Q: What is the target, and where does the binder sit?

A: It is a phage baseplate assembly protein from Gammaproteobacteria. The site is a largely hydrophobic helix face, with a neighboring strand and loops.

Q: Here is the target sequence: MSSASGAAVEGESHLKQSIEDILLTPVGSRLMRREYGSALFSLLDQPDNEVTRLRLISAAVIALWKWEPRITPTQITFESVAQGARTMTISAQRSDSLSAITTDITI

And here is the starting 75-residue minibinder: SDAFIDFLARQAAEILVDYPDEDEARELLTDVFRKVFADSDDDDDDDDDDFDEDMEELVEEIVDKTIKYIKKLRQ

Computed backbone of the complex, before any changes:
């Protein structure tokens, strides 16, 4: 694996992992960093409507703003999947480059 | 910080573009953002009183921008 190609994949992978970890960690669930994470999970019992979508997007944006300053979100979309679950797709641009990243989480 | 505010305001505007009453939209947006900020900060041991004032200013800024974007989308 070339060092340039491997370094670019490694950096992108770490940012995707950070985004996923932030969004999938409920606020208050870490012993040493209780404010880390997102408020997404407090919203899962709410009805599937426009206001809930606004709340979900807001929770995701605020968590990323707080914990992953190396990216700026450019798109967040939702897709309903089986059994009432949702896939949230996050597209973001890296602050230190022109490259974009996209990652998915299921909530 | 301006990029996150701008993105959030644009997303909120697209969701609420057809909301009929501006005063009700402002109230809804304020309630949503305040609650999300509060729920996103489960531990205030590191926080001081200035953060709460800064949070309220931030909420007002996001709401104002959202309303401006709603008006643009309706043109």
């Amino acid at each position: 694996m070339s060092s340039a190609s491997g370094a670019a994949v490694e950096g992108e992978s770490h940012l995707k992992q950070s985004i996923e970890d932030i969004l999938l960690t409920p606020v208050g669930s870490r012993l040493m960093r209780r404010e880390y994470g997102s408020a997404l999970f407090s919203l899962l019992d709410q009805p599937d409507n426009e206001v809930t979508r606004l709340r979900l997007i807001s929770a995701a944006v605020i968590a990323l703003w707080k914990w992953e300053p190396r990216i700026t979100p450019t798109q967040i979309t939702f897709e309903s999947v089986a059994q009432g679950a949702r896939t949230m797709t996050i597209s973001a641009q890296r602050s230190d480059s022109l490259s974009a990243i996209t990652t998915d989480i299921t909530i | 910080s301006d990029a996150f505010i701008d993105f959030l305001a644009r997303q909120a505007a697209e969701i609420l573009v057809d909301y009929p009453d501006e005063d009700e939209a402002r109230e809804l947006l304020t309630d949503v953002f305040r609650k999300v900020f509060a729920d996103s900060d489960d531990d205030d041991d590191d926080d001081d009183d200035d953060f709460d004032e800064d949070m309220e200013e931030l909420v007002e800024e996001i709401v104002d921008k959202t309303i401006k974007y709603i008006k643009k989308l309706r043109q």

What holds them together?

A: All structures and binding outcomes here are computed, not measured. The binder's first two helices cover the target helix from E50 to K66, and binder F4 and F7 reach the strand from T72 to I76. Each round makes replacements in the parent, the best binder so far, and is compared with it.

Q: What do F7R, F37E and D39Y do?

A: They are predicted to impair binding severely. In the parent, F7 lies against target V61 and the strand, F37 meets target I62, and D39 is peripheral. The variant cannot be placed reliably, perhaps because two charges now face hydrophobic surface.

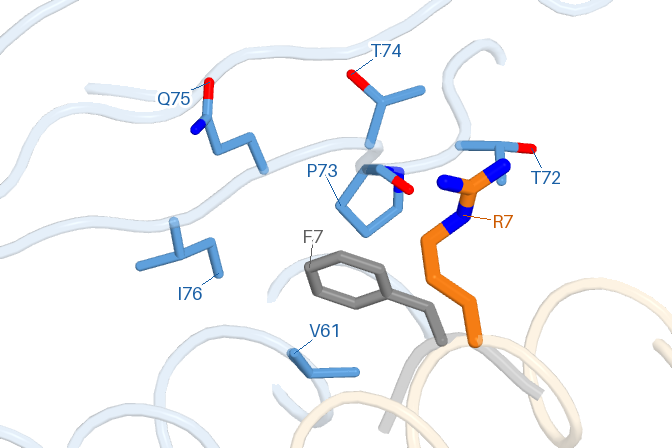
F7R overlaid on the parent's pose near target V61 and T72 to I76, with the old side chain gray, the new one orange and target residues blue. Here and below, any dashes link polar atoms that lie close in one sampled model; the text goes by what most predictions agree on, which may be fewer bonds.

Q: What about F4Q with F37W?

A: That pair ranks lower. Binder F4 touches target L64, W65 and I71 to P73, whereas glutamine reaches only V61 and W65. Binder W37 keeps target I62 and adds W65. A polar residue at position 4 may be the cost, though neither replacement is isolated.

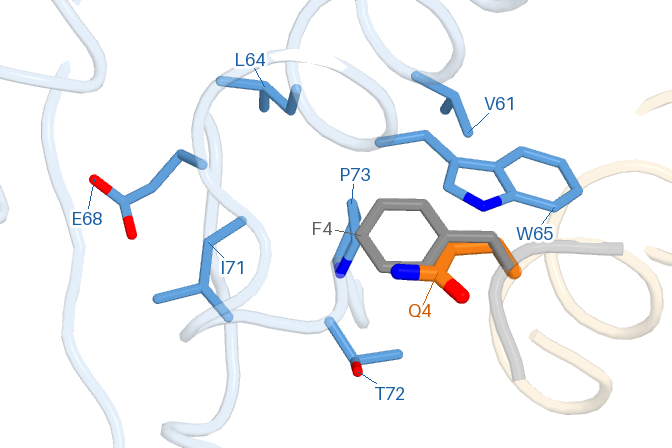
F4Q beside target V61, L64, W65 and P73.

Q: And S1G with F7Y?

A: The variant is predicted to bind much more weakly. Glycine mostly gives up target W65. Tyrosine hydrogen-bonds to the backbone of target I76 but loses P73, so accommodating its hydroxyl may displace the ring.

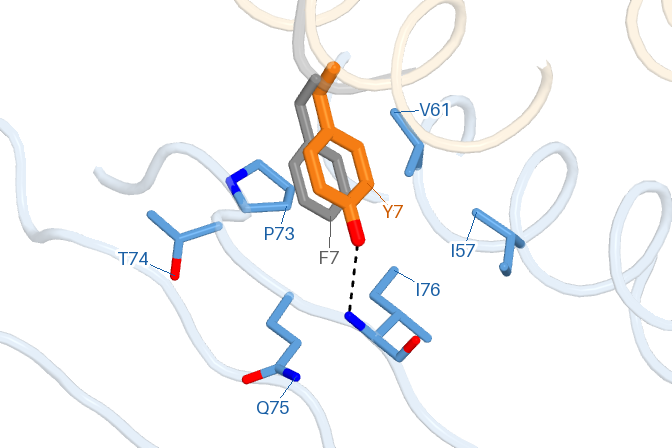
F7Y beside target V61 and P73 to I76.

Q: How do L8A and S40A fare?

A: They come out far behind in the prediction. Binder A40 retains the backbone hydrogen bond to target K66, but A8 largely loses leucine's contact with target S58 and V61. A gap at position 8 seems the likelier cause.

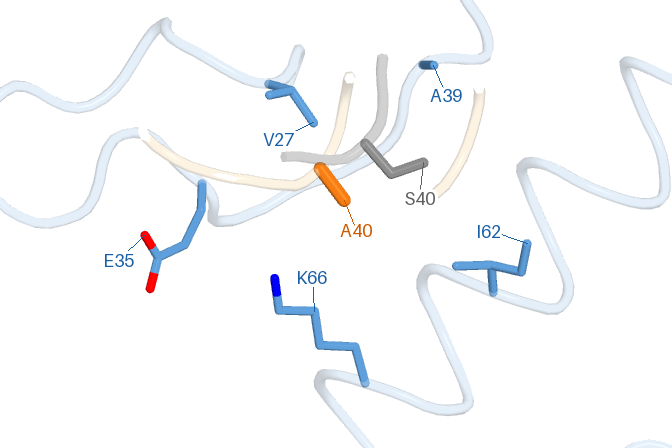
S40A near target V27, I62 and K66.

Q: What happens with S1F, I5Y and L58I?

A: The design ranks far lower. All three original side chains rest against target W65, and only the new tyrosine still grazes it. Binder L8 also loses target V61, and binder V36 loses A59, suggesting a wider loosening.

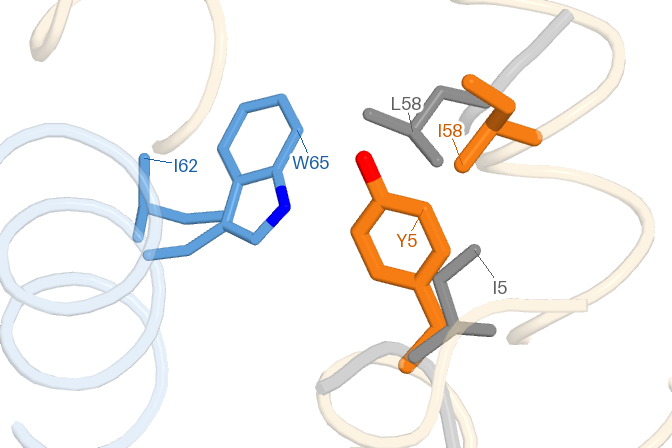
I5Y and L58I near target I62 and W65.

Q: What if F7R is paired with D31A?

A: That is predicted to be strongly deleterious. Binder D31 only brushes target R55, while F7 is well seated by the strand. No dependable pose emerges, as in the other round with F7R, which makes arginine the main suspect.

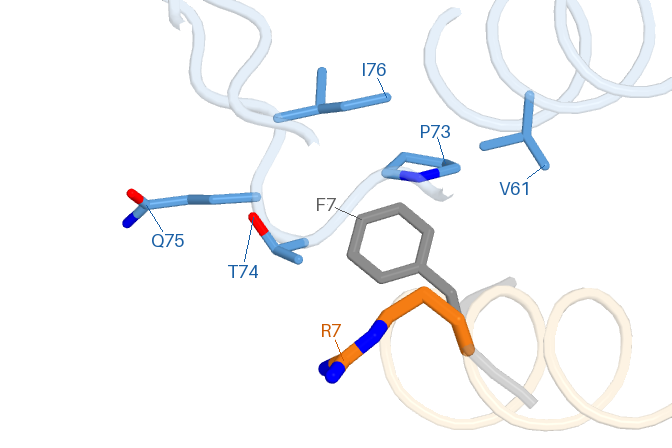
F7R overlaid on the parent's pose near target V61 and P73 to I76.

Q: How about I5R, A12Y and D31W?

A: They are predicted to impair binding greatly. Binder Y12 gains packing on target L54 and a hydrogen bond to S58, but R5 loses target W65, and W31 merely skims target V51. Binder L8 and F33 both lose target S58, so the tyrosine may crowd them out.

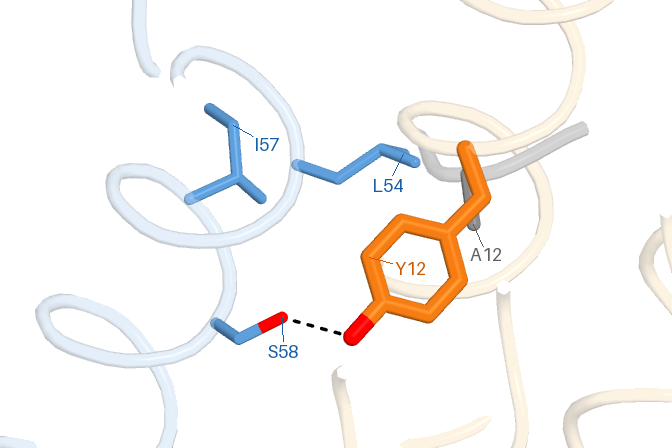
A12Y beside target L54, I57 and S58.

Q: And S1L, F7A and F37Y?

A: These rank much lower. Alanine keeps only target T74 from the ring's broad footprint, while binder L1 and Y37 hardly reach target W65 and I62, respectively. Binder Q11 gains a hydrogen bond to the backbone of target I76, apparently too little compensation.

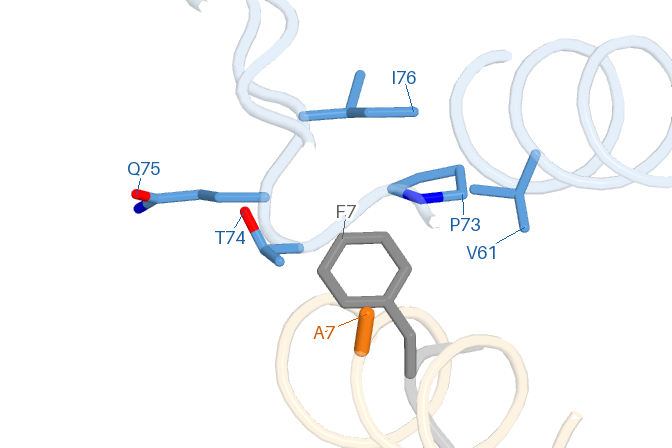
F7A beside target V61 and P73 to I76.

Q: What comes of L8S, V36W and F37Y?

A: Predicted binding is far weaker. The original residues cover target S58, A59, V61 and I62. The variant has no trustworthy pose, so lost leucine packing and crowding by tryptophan are only guesses.

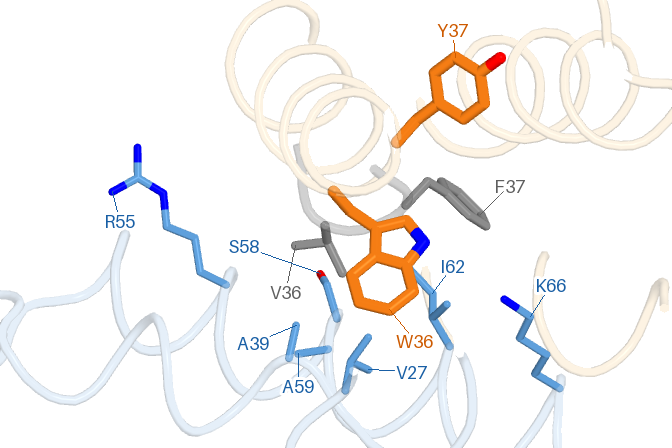
V36W and F37Y overlaid on the parent's pose near target S58, A59 and I62.

Q: What about L29I, V36T and D43R?

A: They are predicted to be neutral, and the parent stays. Threonine, shaped much like valine, keeps target S58, A59 and I62. The other replacements lose only marginal contacts with target L54 and R34.

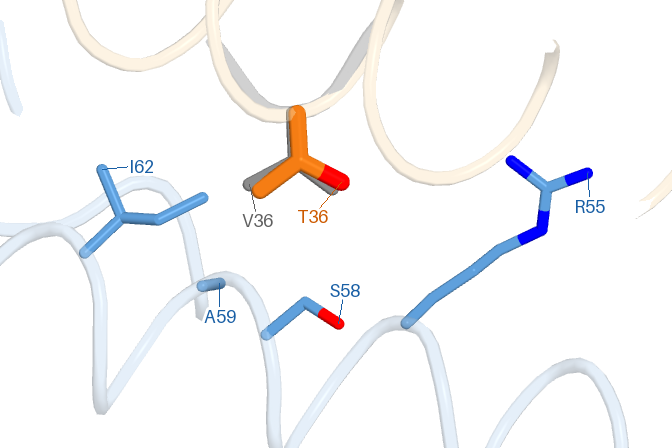
V36T beside target R55, S58, A59 and I62.

Q: How do V32T, V36A and D41Q fare?

A: They are predicted to improve binding, and all three enter the new parent. Binder T32 keeps target L54 and R55, A36 rests on target S58 with a smaller footprint than valine's, and Q41 stays peripheral. Binder L28 gains target L54, and binder D39 gains target A39. Alanine may let the second helix settle differently, but no single replacement can be credited.

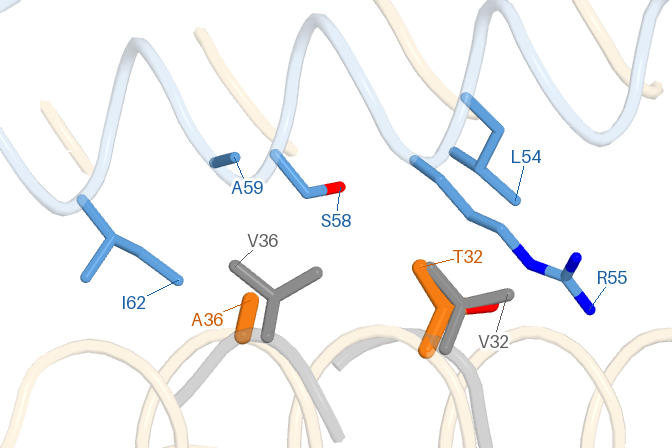
V36A and V32T beside target L54, R55, S58, A59 and I62.

Q: What do S1G, L8S and L16I do to that parent?

A: They lower its predicted rank. Serine loses target S58 and scarcely reaches V61, while binder positions 1 and 16 have little contact either way. Binder F4 also slips off target L64 and I71. As with L8A, a short side chain probably underfills the site.

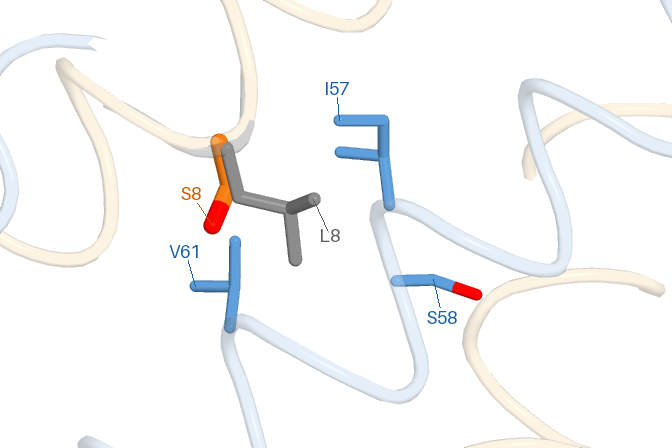
L8S beside target I57, S58 and V61.

Q: And F4I with I15E?

A: This variant is predicted to bind more tightly and becomes the parent. Binder I15 lies against target E50, R53 and L54; glutamate instead lies along R53 and I57 and forms a salt bridge with R53. Binder I4 keeps only target W65, yet stays hydrophobic. The charge pair plausibly drives the gain, though the replacements arrive together.

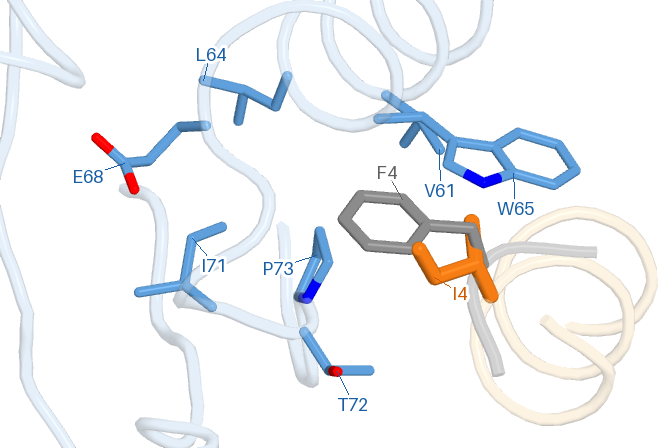
F4I beside target V61, L64, W65 and P73.

Q: What happens with T32V, A36P and D43N?

A: They come out behind in the prediction. Binder V32 keeps its packing and adds a backbone hydrogen bond to target S58, P36 adds target A59, and N43 drops a faint contact with target R34. Those local contacts don't explain the decline. Proline may distort the helix, and across the interface binder L8, Q11 and E15 lose target I62, I76 and I57, respectively.

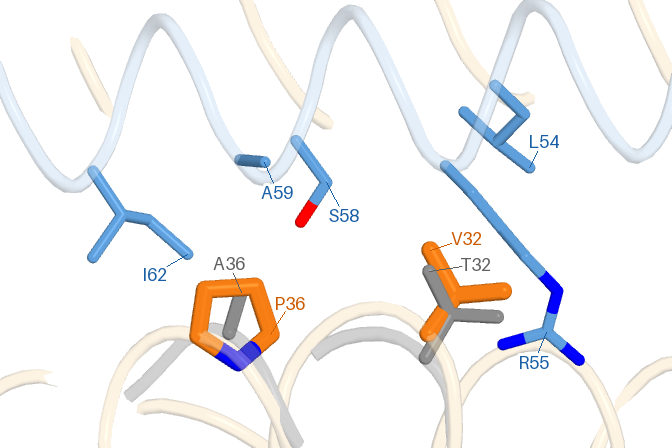
T32V and A36P beside target L54, R55, S58, A59 and I62.

Q: How about E15G and L16F?

A: They are predicted to weaken binding sharply. Glycine removes the salt bridge to target R53 and may also destabilize the helix. Binder F16 keeps target L54 and adds E50, but binder I5 and L8 lose target W65 and I62. This fits a useful role for the glutamate.

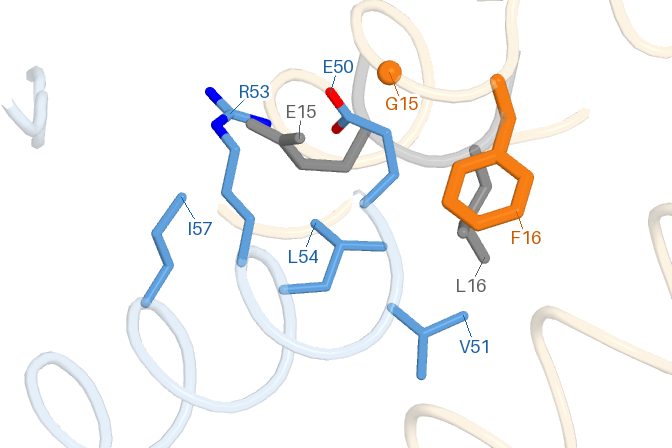
E15G and L16F near target E50, R53, L54 and I57.

Q: What do Y19F and S40V do?

A: The design ranks about level, so neither is kept. Valine preserves the backbone hydrogen bond to target K66 and adds packing on A63 and K66, without evident benefit. Either ring at binder position 19 only grazes target V51.

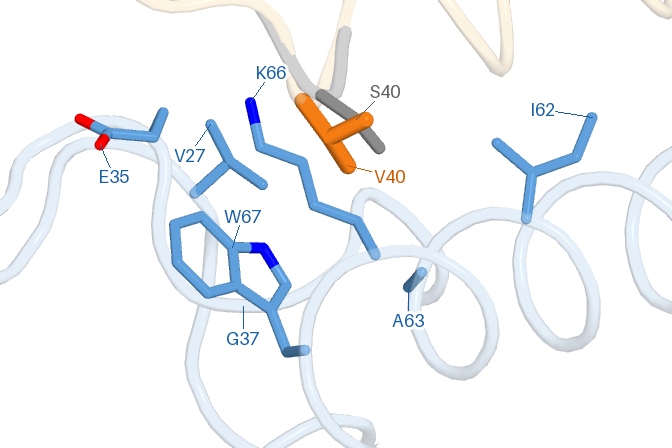
S40V near target I62, A63, K66 and W67.

Q: And I4M together with Y19F and S40V?

A: That is also predicted to be neutral. Methionine reaches beyond target W65 to T72 and P73, binder V40 repeats its added packing, and F19 remains marginal. More contact need not mean a better prediction.

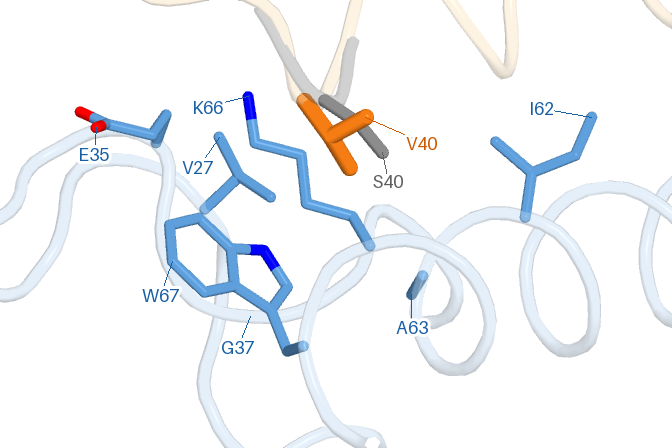
S40V near target V27, E35, A63 and K66.

Q: Which design is best overall?

A: The one carrying F4I, I15E, V32T, V36A and D41Q, which ranks above the start and has a confidently modelled interface.

Its sequence is: SDAIIDFLARQAAEELVDYPDEDEARELLTDTFRKAFADSQDDDDDDDDDFDEDMEELVEEIVDKTIKYIKKLRQ

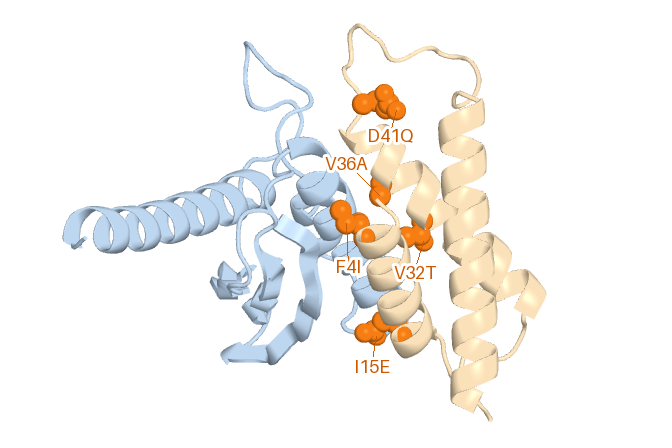
The whole final complex, with the target pale blue, the binder pale orange and side chains that differ from the start as orange spheres.

Q: So what does this target want from a binder?

A: On the binder's first helix, the predictions favor phenylalanine at 7 against target V61 and the strand, leucine at 8 against target V61 and I62, and glutamate at 15 opposite target R53. They favor hydrophobic residues around target W65, supplied by binder I4, I5, F37 and L58; position 4 need not be aromatic. On the second helix, they favor compact residues, threonine at 32 and alanine at 36, along target L54 to I62. Binder position 40 reaches target K66 through its backbone and tolerates valine.

Judging from combined replacements, they disfavor arginine, tyrosine or alanine at 7, short side chains at 8, lost packing on target W65, tyrosine at 12, glycine at 15, and proline or tryptophan at 36.